# A helical minibinder on a KIX domain

The starting design was a 77-residue minibinder that laid its third and fourth helices against a KIX domain-containing protein from Pectinophora gossypiella.

Target sequence: MSGHIQSTELKHWHETVPNELRQHLVHTIVQSIIPGTQKATLIEPRLQNVVNFARSIEEDYYAASSSRSEYYRCIADKVYQFVKEMENIREGCRNQDIYEDITDRLARL

Starting design: MKEKFFKLIEKIEKEVDKEIAEEILDFYKKNGEEFLEELEEFLAMVYEDAKDDKEKFRQFVKFFFSLLEFYKKLKNQ

Here is the predicted structure of the unmutated complex.
Amino acid sequence: MSGHIQSTELKHWHETVPNELRQHLVHTIVQSIIPGTQKATLIEPRLQNVVNFARSIEEDYYAASSSRSEYYRCIADKVYQFVKEMENIREGCRNQDIYEDITDRLARL
Amino acid sequence: MKEKFFKLIEKIEKEVDKEIAEEILDFYKKNGEEFLEELEEFLAMVYEDAKDDKEKFRQFVKFFFSLLEFYKKLKNQ
């Protein structure tokens, strides 16, 4: 009886987050990495690498967070980190090609 | 219920930024009480995390506004 009841808790908060909202959050992460991306096509291979990277981040927080509030907070914090990182790169690189830097980071993943 | 929310708005107005506090009130007026609990919860988290960093506070508030507005659109479909 008790041996068949796993102590693994189902994450009920997942049921309150529709897939459309998850995709919105992925796009929000993408926008924080490539400012000015307007809902651009996902055909370009380098843009797809950024989308896949952003999706993996969202998936990790979705799996790891213990609540919907924690999930949102983690994503908000990551978005802020990317915004600050991109600002630092621009100041340090003086308008260097930001896509090349992002591509190098993604190649290490 | 509403007392916690308005007390938090007063803290934000005095300790962080008046313009941010006004934007939060405008969001509440537009969206009504439907999102009051969620808005209060988000603002409490932002206050604890970013009350000393106005730029971060503003970014988090914008993030949560966008999130709640998108969620509202999903409900209205």
């Amino acid at each position: 009886m008790s041996g068949h009841i796993q102590s693994t808790e189902l994450k009920h908060w997942h049921e309150t987050v529709p897939n459309e909202l998850r995709q919105h959050l992925v796009h929000t992460i993408v926008q924080s990495i490539i400012p000015g991306t307007q809902k651009a096509t996902l055909i370009e291979p380098r843009l797809q690498n950024v989308v896949n990277f952003a999706r993996s981040i969202e998936e990790d927080y979705y799996a790891a967070s213990s609540s919907r509030s924690e999930y949102y907070r983690c994503i908000a914090d990551k978005v802020y980190q990317f915004v600050k990182e991109m600002e630092n790169i621009r100041e340090g690189c003086r308008n260097q090609d930001i896509y090349e830097d992002i591509t190098d980071r993604l190649a290490r993943l | 219920m509403k007392e916690k929310f308005f007390k938090l708005i007063e803290k934000i107005e005095k300790e962080v930024d008046k313009e941010i506090a006004e934007e939060i009130l405008d969001f509440y007026k537009k969206n009504g009480e439907e999102f009051l609990e969620e808005l209060e919860e988000f603002l409490a988290m932002v206050y604890e995390d970013a009350k000393d960093d106005k730029e971060k506070f503003r970014q988090f508030v914008k993030f949560f506004f966008s999130l709640l507005e998108f969620y509202k659109k999903l409900k209205n479909q």

Helix 3 met the target's Arg68 and Arg73 with acidic side chains. Helix 4 ran from the target's Lys84 and Tyr80, across a hydrophobic patch around Leu25, to Glu20. All structures and binding effects here were computed, and none was measured. Each variant edited the best binder so far, called the current lead.

## Glu55 to Trp and Phe63 to Ala

The binder's Glu55 formed a salt bridge with target Lys84, while Phe63 rested against target Leu25, Thr28, Ile75 and Ala76. Given Trp and Ala in their places, the variant was expected to fall far short of the current lead. No reliable bound arrangement emerged. Lost hydrophobic packing was a plausible cause, though either edit could have contributed.

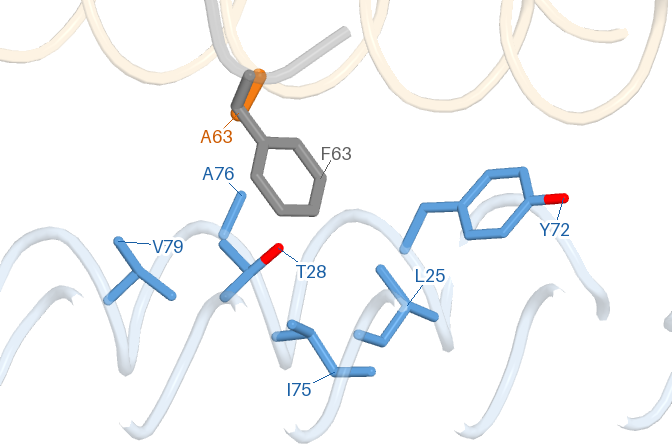
Phe63 to Ala, with the old side chain gray, the new one orange, and target Leu25, Thr28, Tyr72, Ile75, Ala76 and Val79 blue. Here and below, any dashes link polar atoms that lie close in one sampled model; the text goes by what most predictions agree on, which may be fewer bonds.

## Glu38 to Asp and Gln59 to Asn

Glu38 paired with target Arg68, and Gln59 leaned on target Tyr80. Each edit removed one methylene group. Of the current lead and this variant, the better predicted binder was the variant, so both edits were carried forward. Both contacts survived. Shorter side chains may have given up less freedom on binding, but neither edit could be credited alone.

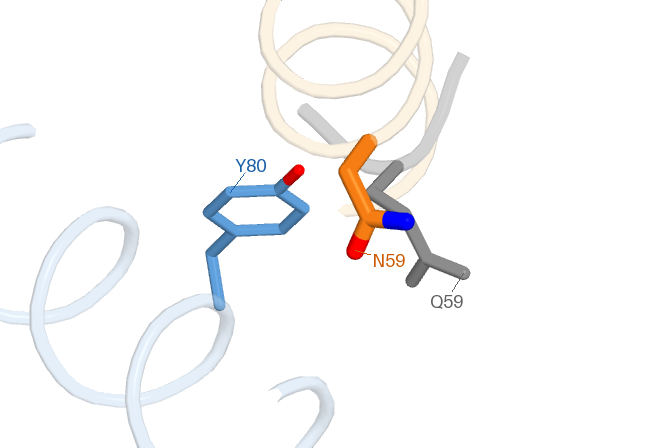
Gln59 to Asn beside target Tyr80.

## Phe63 to Arg and Phe70 to Lys

Phe63 covered the target's Leu25 patch, and Phe70 lay against target Glu20, Leu21 and His24. The computed outcome of making both basic was a large loss against the current lead. The binder could not be placed with confidence, probably because charged groups were poor substitutes for rings on largely nonpolar surface.

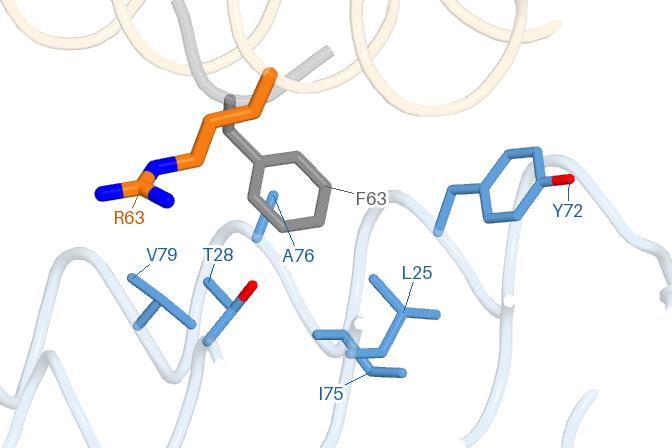
Phe63 to Arg, with target residues including Leu25, Thr28, Ile75 and Ala76.

## Lys56 to Arg

Lys56 bridged to target Asp77 and lay along target Tyr80. With Arg there, the variant was expected to bind less well than the current lead. Arg kept both interactions, and binder Glu41 added packing against target Ser69, so the contacts did not explain the loss.

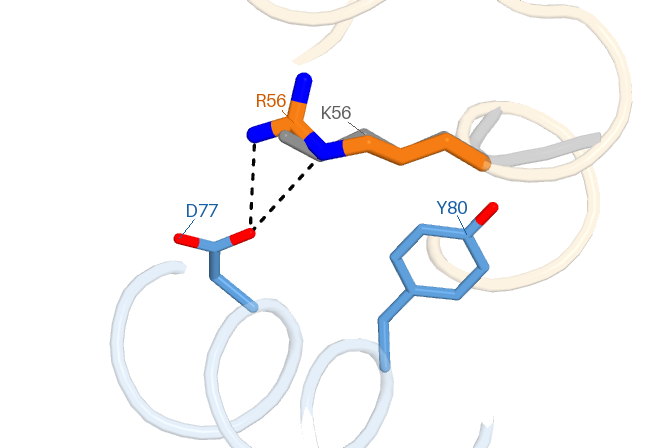
Lys56 to Arg beside target Asp77 and Tyr80.

## Leu67 to Phe

Leu67 nestled among target Leu21, Leu25 and Tyr72. Between the Phe variant and the current lead, the predictions favored the lead by a wide margin. Phe touched the same residues, which suggested a problem of shape: a larger, flat ring may have fitted poorly where branched leucine had sat.

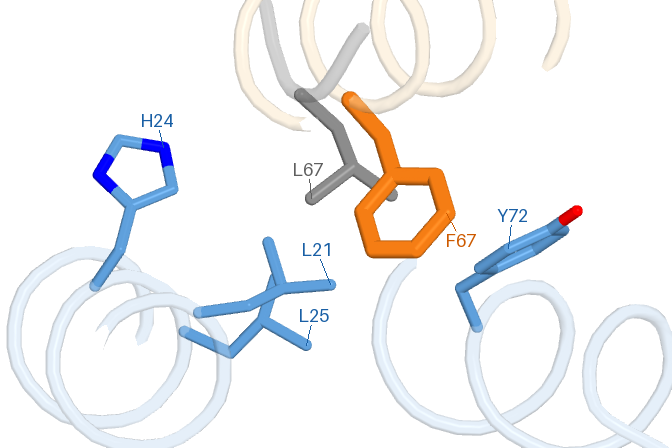
Leu67 to Phe among target Leu21, His24, Leu25 and Tyr72.

## Glu41 to Lys and Leu74 to His

Glu41 hydrogen-bonded to target Ser69, and Leu74 rested on target Glu20. The modelled result of the two edits was a loss relative to the current lead. Lys41 only grazed Ser69, while His74 contacted target Pro18 and Glu20. A positive charge near the target's arginines may have hurt, as may the loss of a nonpolar side chain.

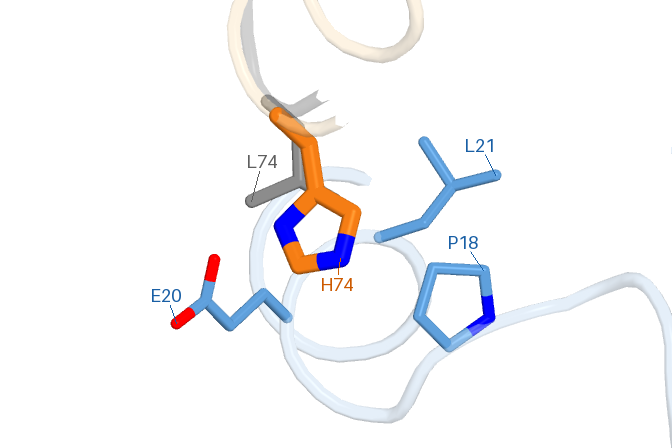
Leu74 to His near target Pro18, Glu20 and Leu21.

## Asp38 to Ile

Asp38 held the salt bridge to target Arg68. Given Ile instead, the variant was expected to trail the current lead. Ile made no lasting contact with the target, suggesting that the charge pair, which both Glu and Asp had supplied, was useful.

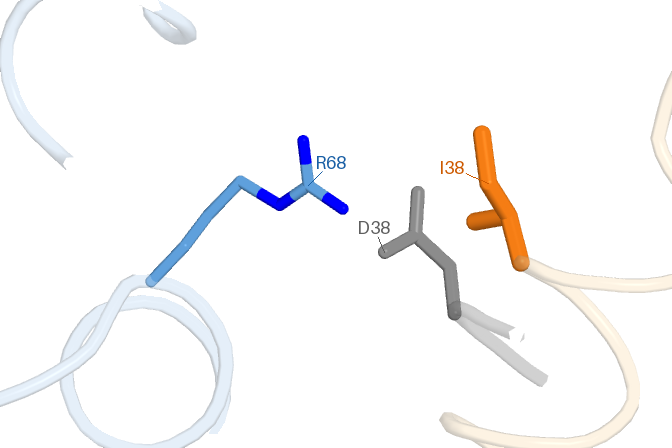
Asp38 to Ile near target Arg68.

## Glu55 to Asp and Phe63 to Val

Glu55 paired with target Lys84, close to the like-charged target Glu87, and Phe63 occupied the hydrophobic patch. Of the current lead and the doubly edited variant, the better predicted binder was the lead.

Asp55 merely brushed target Tyr80. Val63 touched target Ala76 and Val79 but no longer reached Leu25, Thr28 or Ile75. The binder's Asp53 and Asn59 gained hydrogen bonds to target Tyr80 and the Ala76 backbone, respectively, while its Phe42 lost contact with target Tyr72. The new bonds apparently did not make up for the lost packing and salt bridge.

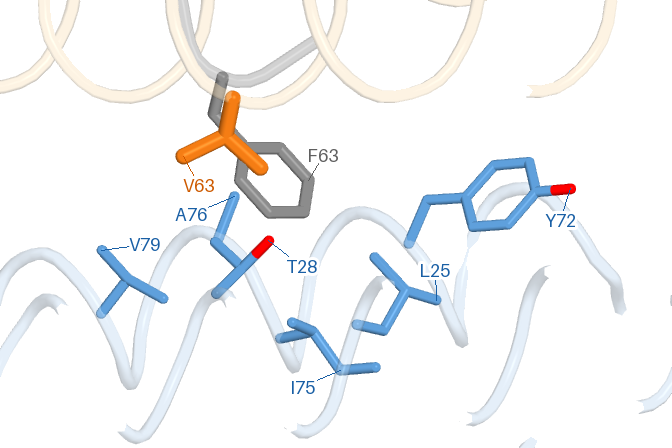
Phe63 to Val, with target residues including Leu25, Ala76 and Val79.

## Phe60 to Gln

Phe60 sat against target Ala76, Asp77 and Tyr80. The predicted outcome for Gln was a gain over the current lead, and the edit was kept. Gln60 still packed against Ala76 and now hydrogen-bonded to its backbone. A polar amide probably suited this partly charged surface better than a ring, even though binder Asp49 now lay near the like-charged target Asp77, and binder Lys56 near target Arg73.

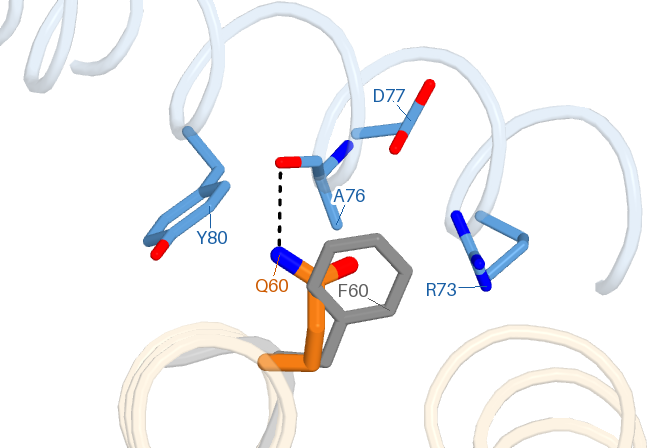
Phe60 to Gln beside target Arg73, Ala76, Asp77 and Tyr80.

## Phe42 to Leu and Ser66 to Pro

Phe42 touched target Tyr72, Arg73 and Ala76, whereas Ser66 had no stable partner on the target. With Leu and Pro, the variant was expected to fall short of the current lead. Leu42 contacted target Ser69 and Tyr72, and Pro66 stayed off the target. Binder Phe63 picked up target Val79, and binder Phe64 reached Arg73 and Ala76. Proline, lacking a backbone NH, may have disturbed helix 4, or the missing ring may have mattered.

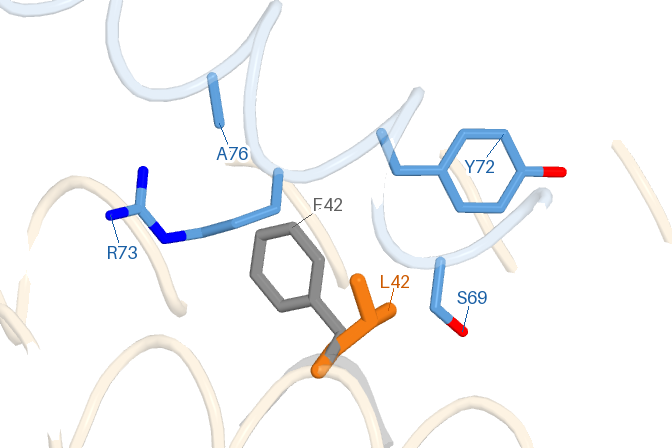
Phe42 to Leu among target Ser69, Tyr72, Arg73 and Ala76.

## Ala50 to Thr and Asn59 to Ala

Ala50 made no persistent target contact, and Asn59 leaned on target Tyr80. Neither this variant nor the current lead was the clearly better predicted binder, so the lead stayed. Thr50 remained unengaged and Ala59 still touched Tyr80, suggesting that this contact did not need an amide.

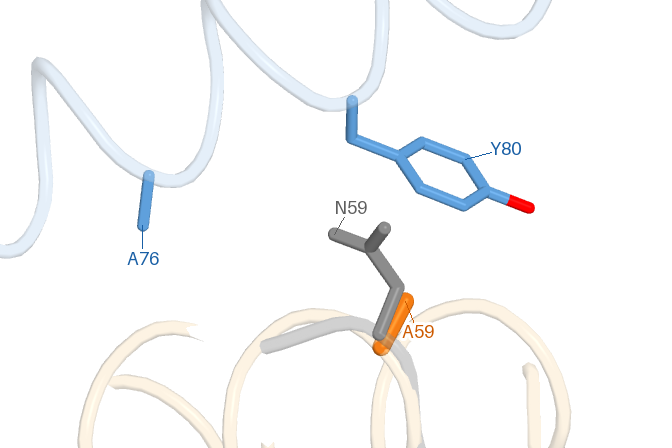
Asn59 to Ala beside target Ala76 and Tyr80.

## Met45 to Leu and Val46 to Ala

Met45 lay across target Ser69, Glu70 and Arg73, and Val46 skimmed that arginine. Against the current lead, the computed outcome was a wash, and the edits were dropped. Both new residues kept the old contacts, which probably explained the tie. Elsewhere, binder Glu55 gained a hydrogen bond to target Tyr80, while binder Gln60 lost its bond to target Ala76.

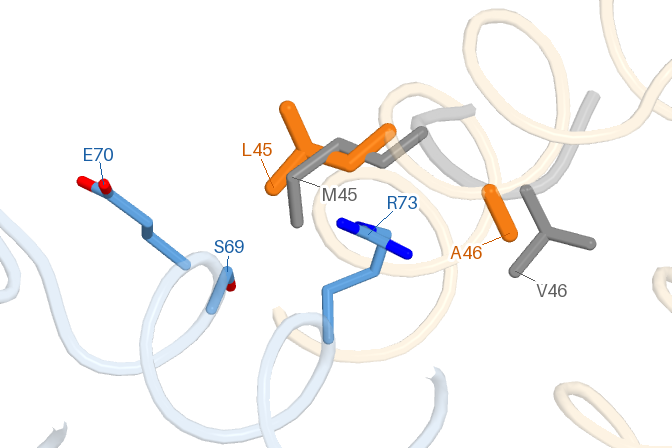
Met45 to Leu and Val46 to Ala near target Ser69, Glu70 and Arg73.

## Glu33 to Asp

Glu33 sat in a binder loop without engaging the target. Given Asp, the variant was expected to roughly equal the current lead, which was retained. Asp33 found no partner either, consistent with a mild change outside the interface.

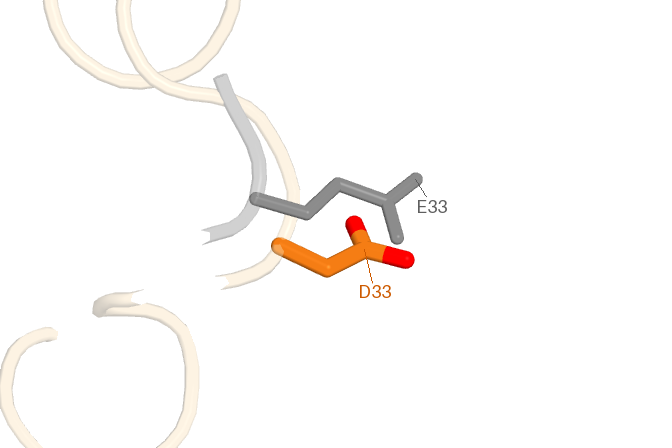
Glu33 to Asp, with no target residue near enough to show.

## Phe63 to Lys

Phe63, lying against target Leu25, Thr28, Ile75 and Ala76, was now edited alone. Of the two designs, the current lead was by far the better predicted binder. The Lys variant had no dependable placement on the target. Together with the Ala, Arg and Val variants, this implied that the patch needed a side chain both large and nonpolar.

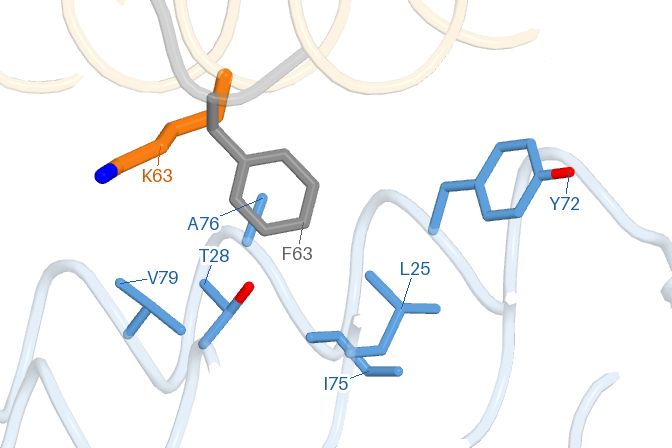
Phe63 to Lys, with target residues including Leu25, Thr28, Ile75 and Ala76.

## Glu41 to Asp

Glu41 supplied a hydrogen bond to target Ser69. The modelled outcome of shortening it was a draw, leaving the current lead in place. Asp41 scarcely reached Ser69, but target Arg73 gained packing from binder Val46 and a hydrogen bond from binder Gln60. Either these compensated or the Ser69 bond had been worth little.

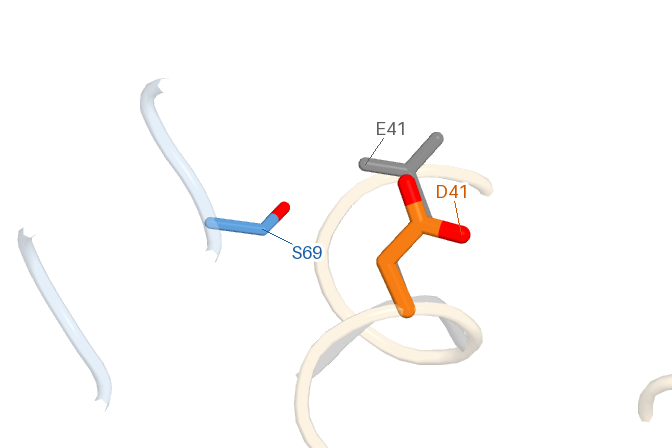
Glu41 to Asp beside target Ser69.

## Met45 to Leu

Met45 spanned target Ser69, Glu70 and Arg73. With Leu as the only edit, the variant was expected to bind about as well as the current lead, and it was not adopted. Leu45 kept Ser69 and Arg73, while binder Gln60 lost its hydrogen bond to the target's backbone. The tie hinted that this bond alone did not explain the benefit of Gln60.

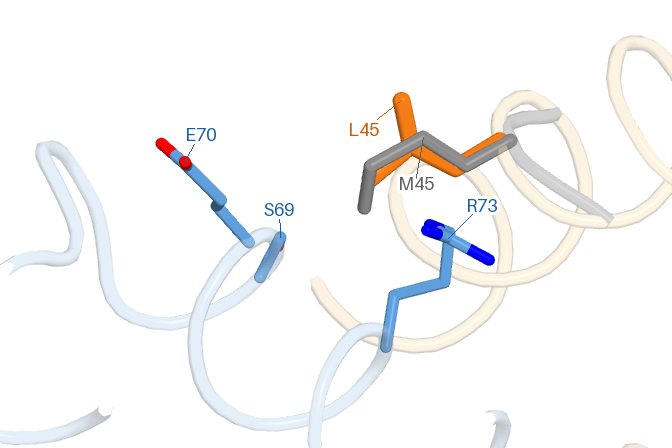
Met45 to Leu near target Ser69, Glu70 and Arg73.

## Lys29 to Glu

Lys29, on helix 2, had no regular contact with the target. Between the charge-reversed variant and the current lead, the predictions favored neither, and the lead stood. Glu29 was likewise unengaged, and probably too distant for its charge to matter.

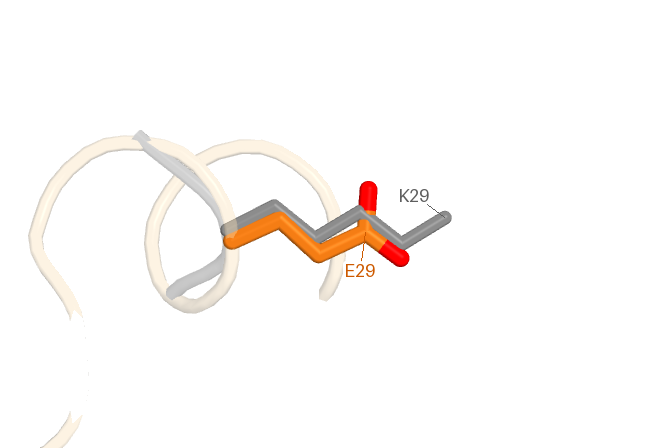
Lys29 to Glu, with no target residue close enough to draw.

## The final design and what the target favored

The best design overall carried Glu38 to Asp, Gln59 to Asn and Phe60 to Gln. It was predicted to bind better than the start, with a confidently modelled interface.

Final design: MKEKFFKLIEKIEKEVDKEIAEEILDFYKKNGEEFLEDLEEFLAMVYEDAKDDKEKFRNQVKFFFSLLEFYKKLKNQ

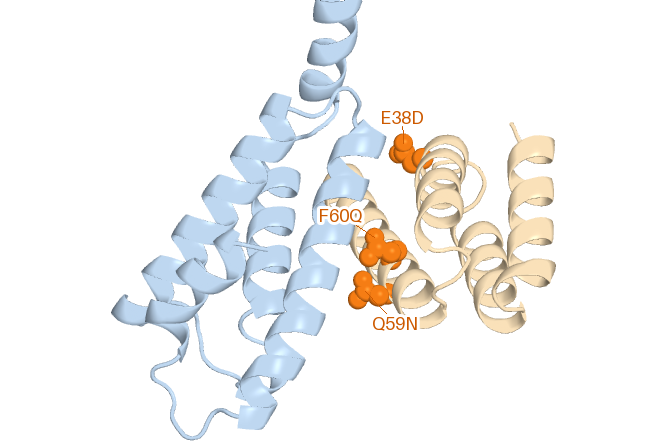
The final complex, with the target pale blue, the binder pale orange, and side chains that differ from the start as orange spheres.

The predictions favored a closely fitted hydrophobic center on helix 4, with a large nonpolar ring at binder position 63 and leucine at 67, both meeting target Leu25. Around it, they favored an acid at 38 for target Arg68, Lys over Arg at 56 for target Asp77, and polar Gln over Phe at 60 for target Ala76. The binder's Phe42, Glu55, Phe70 and Leu74 seemed worth keeping, although each was changed only alongside another edit. Binder position 41 accepted either acid, 45 took Met or Leu, and 59 tolerated a small side chain.

The predictions argued against charging or shrinking position 63, putting Phe at 67, or removing the acid at 38. Less certainly, they also argued against a positive charge at 41 and a proline within helix 4.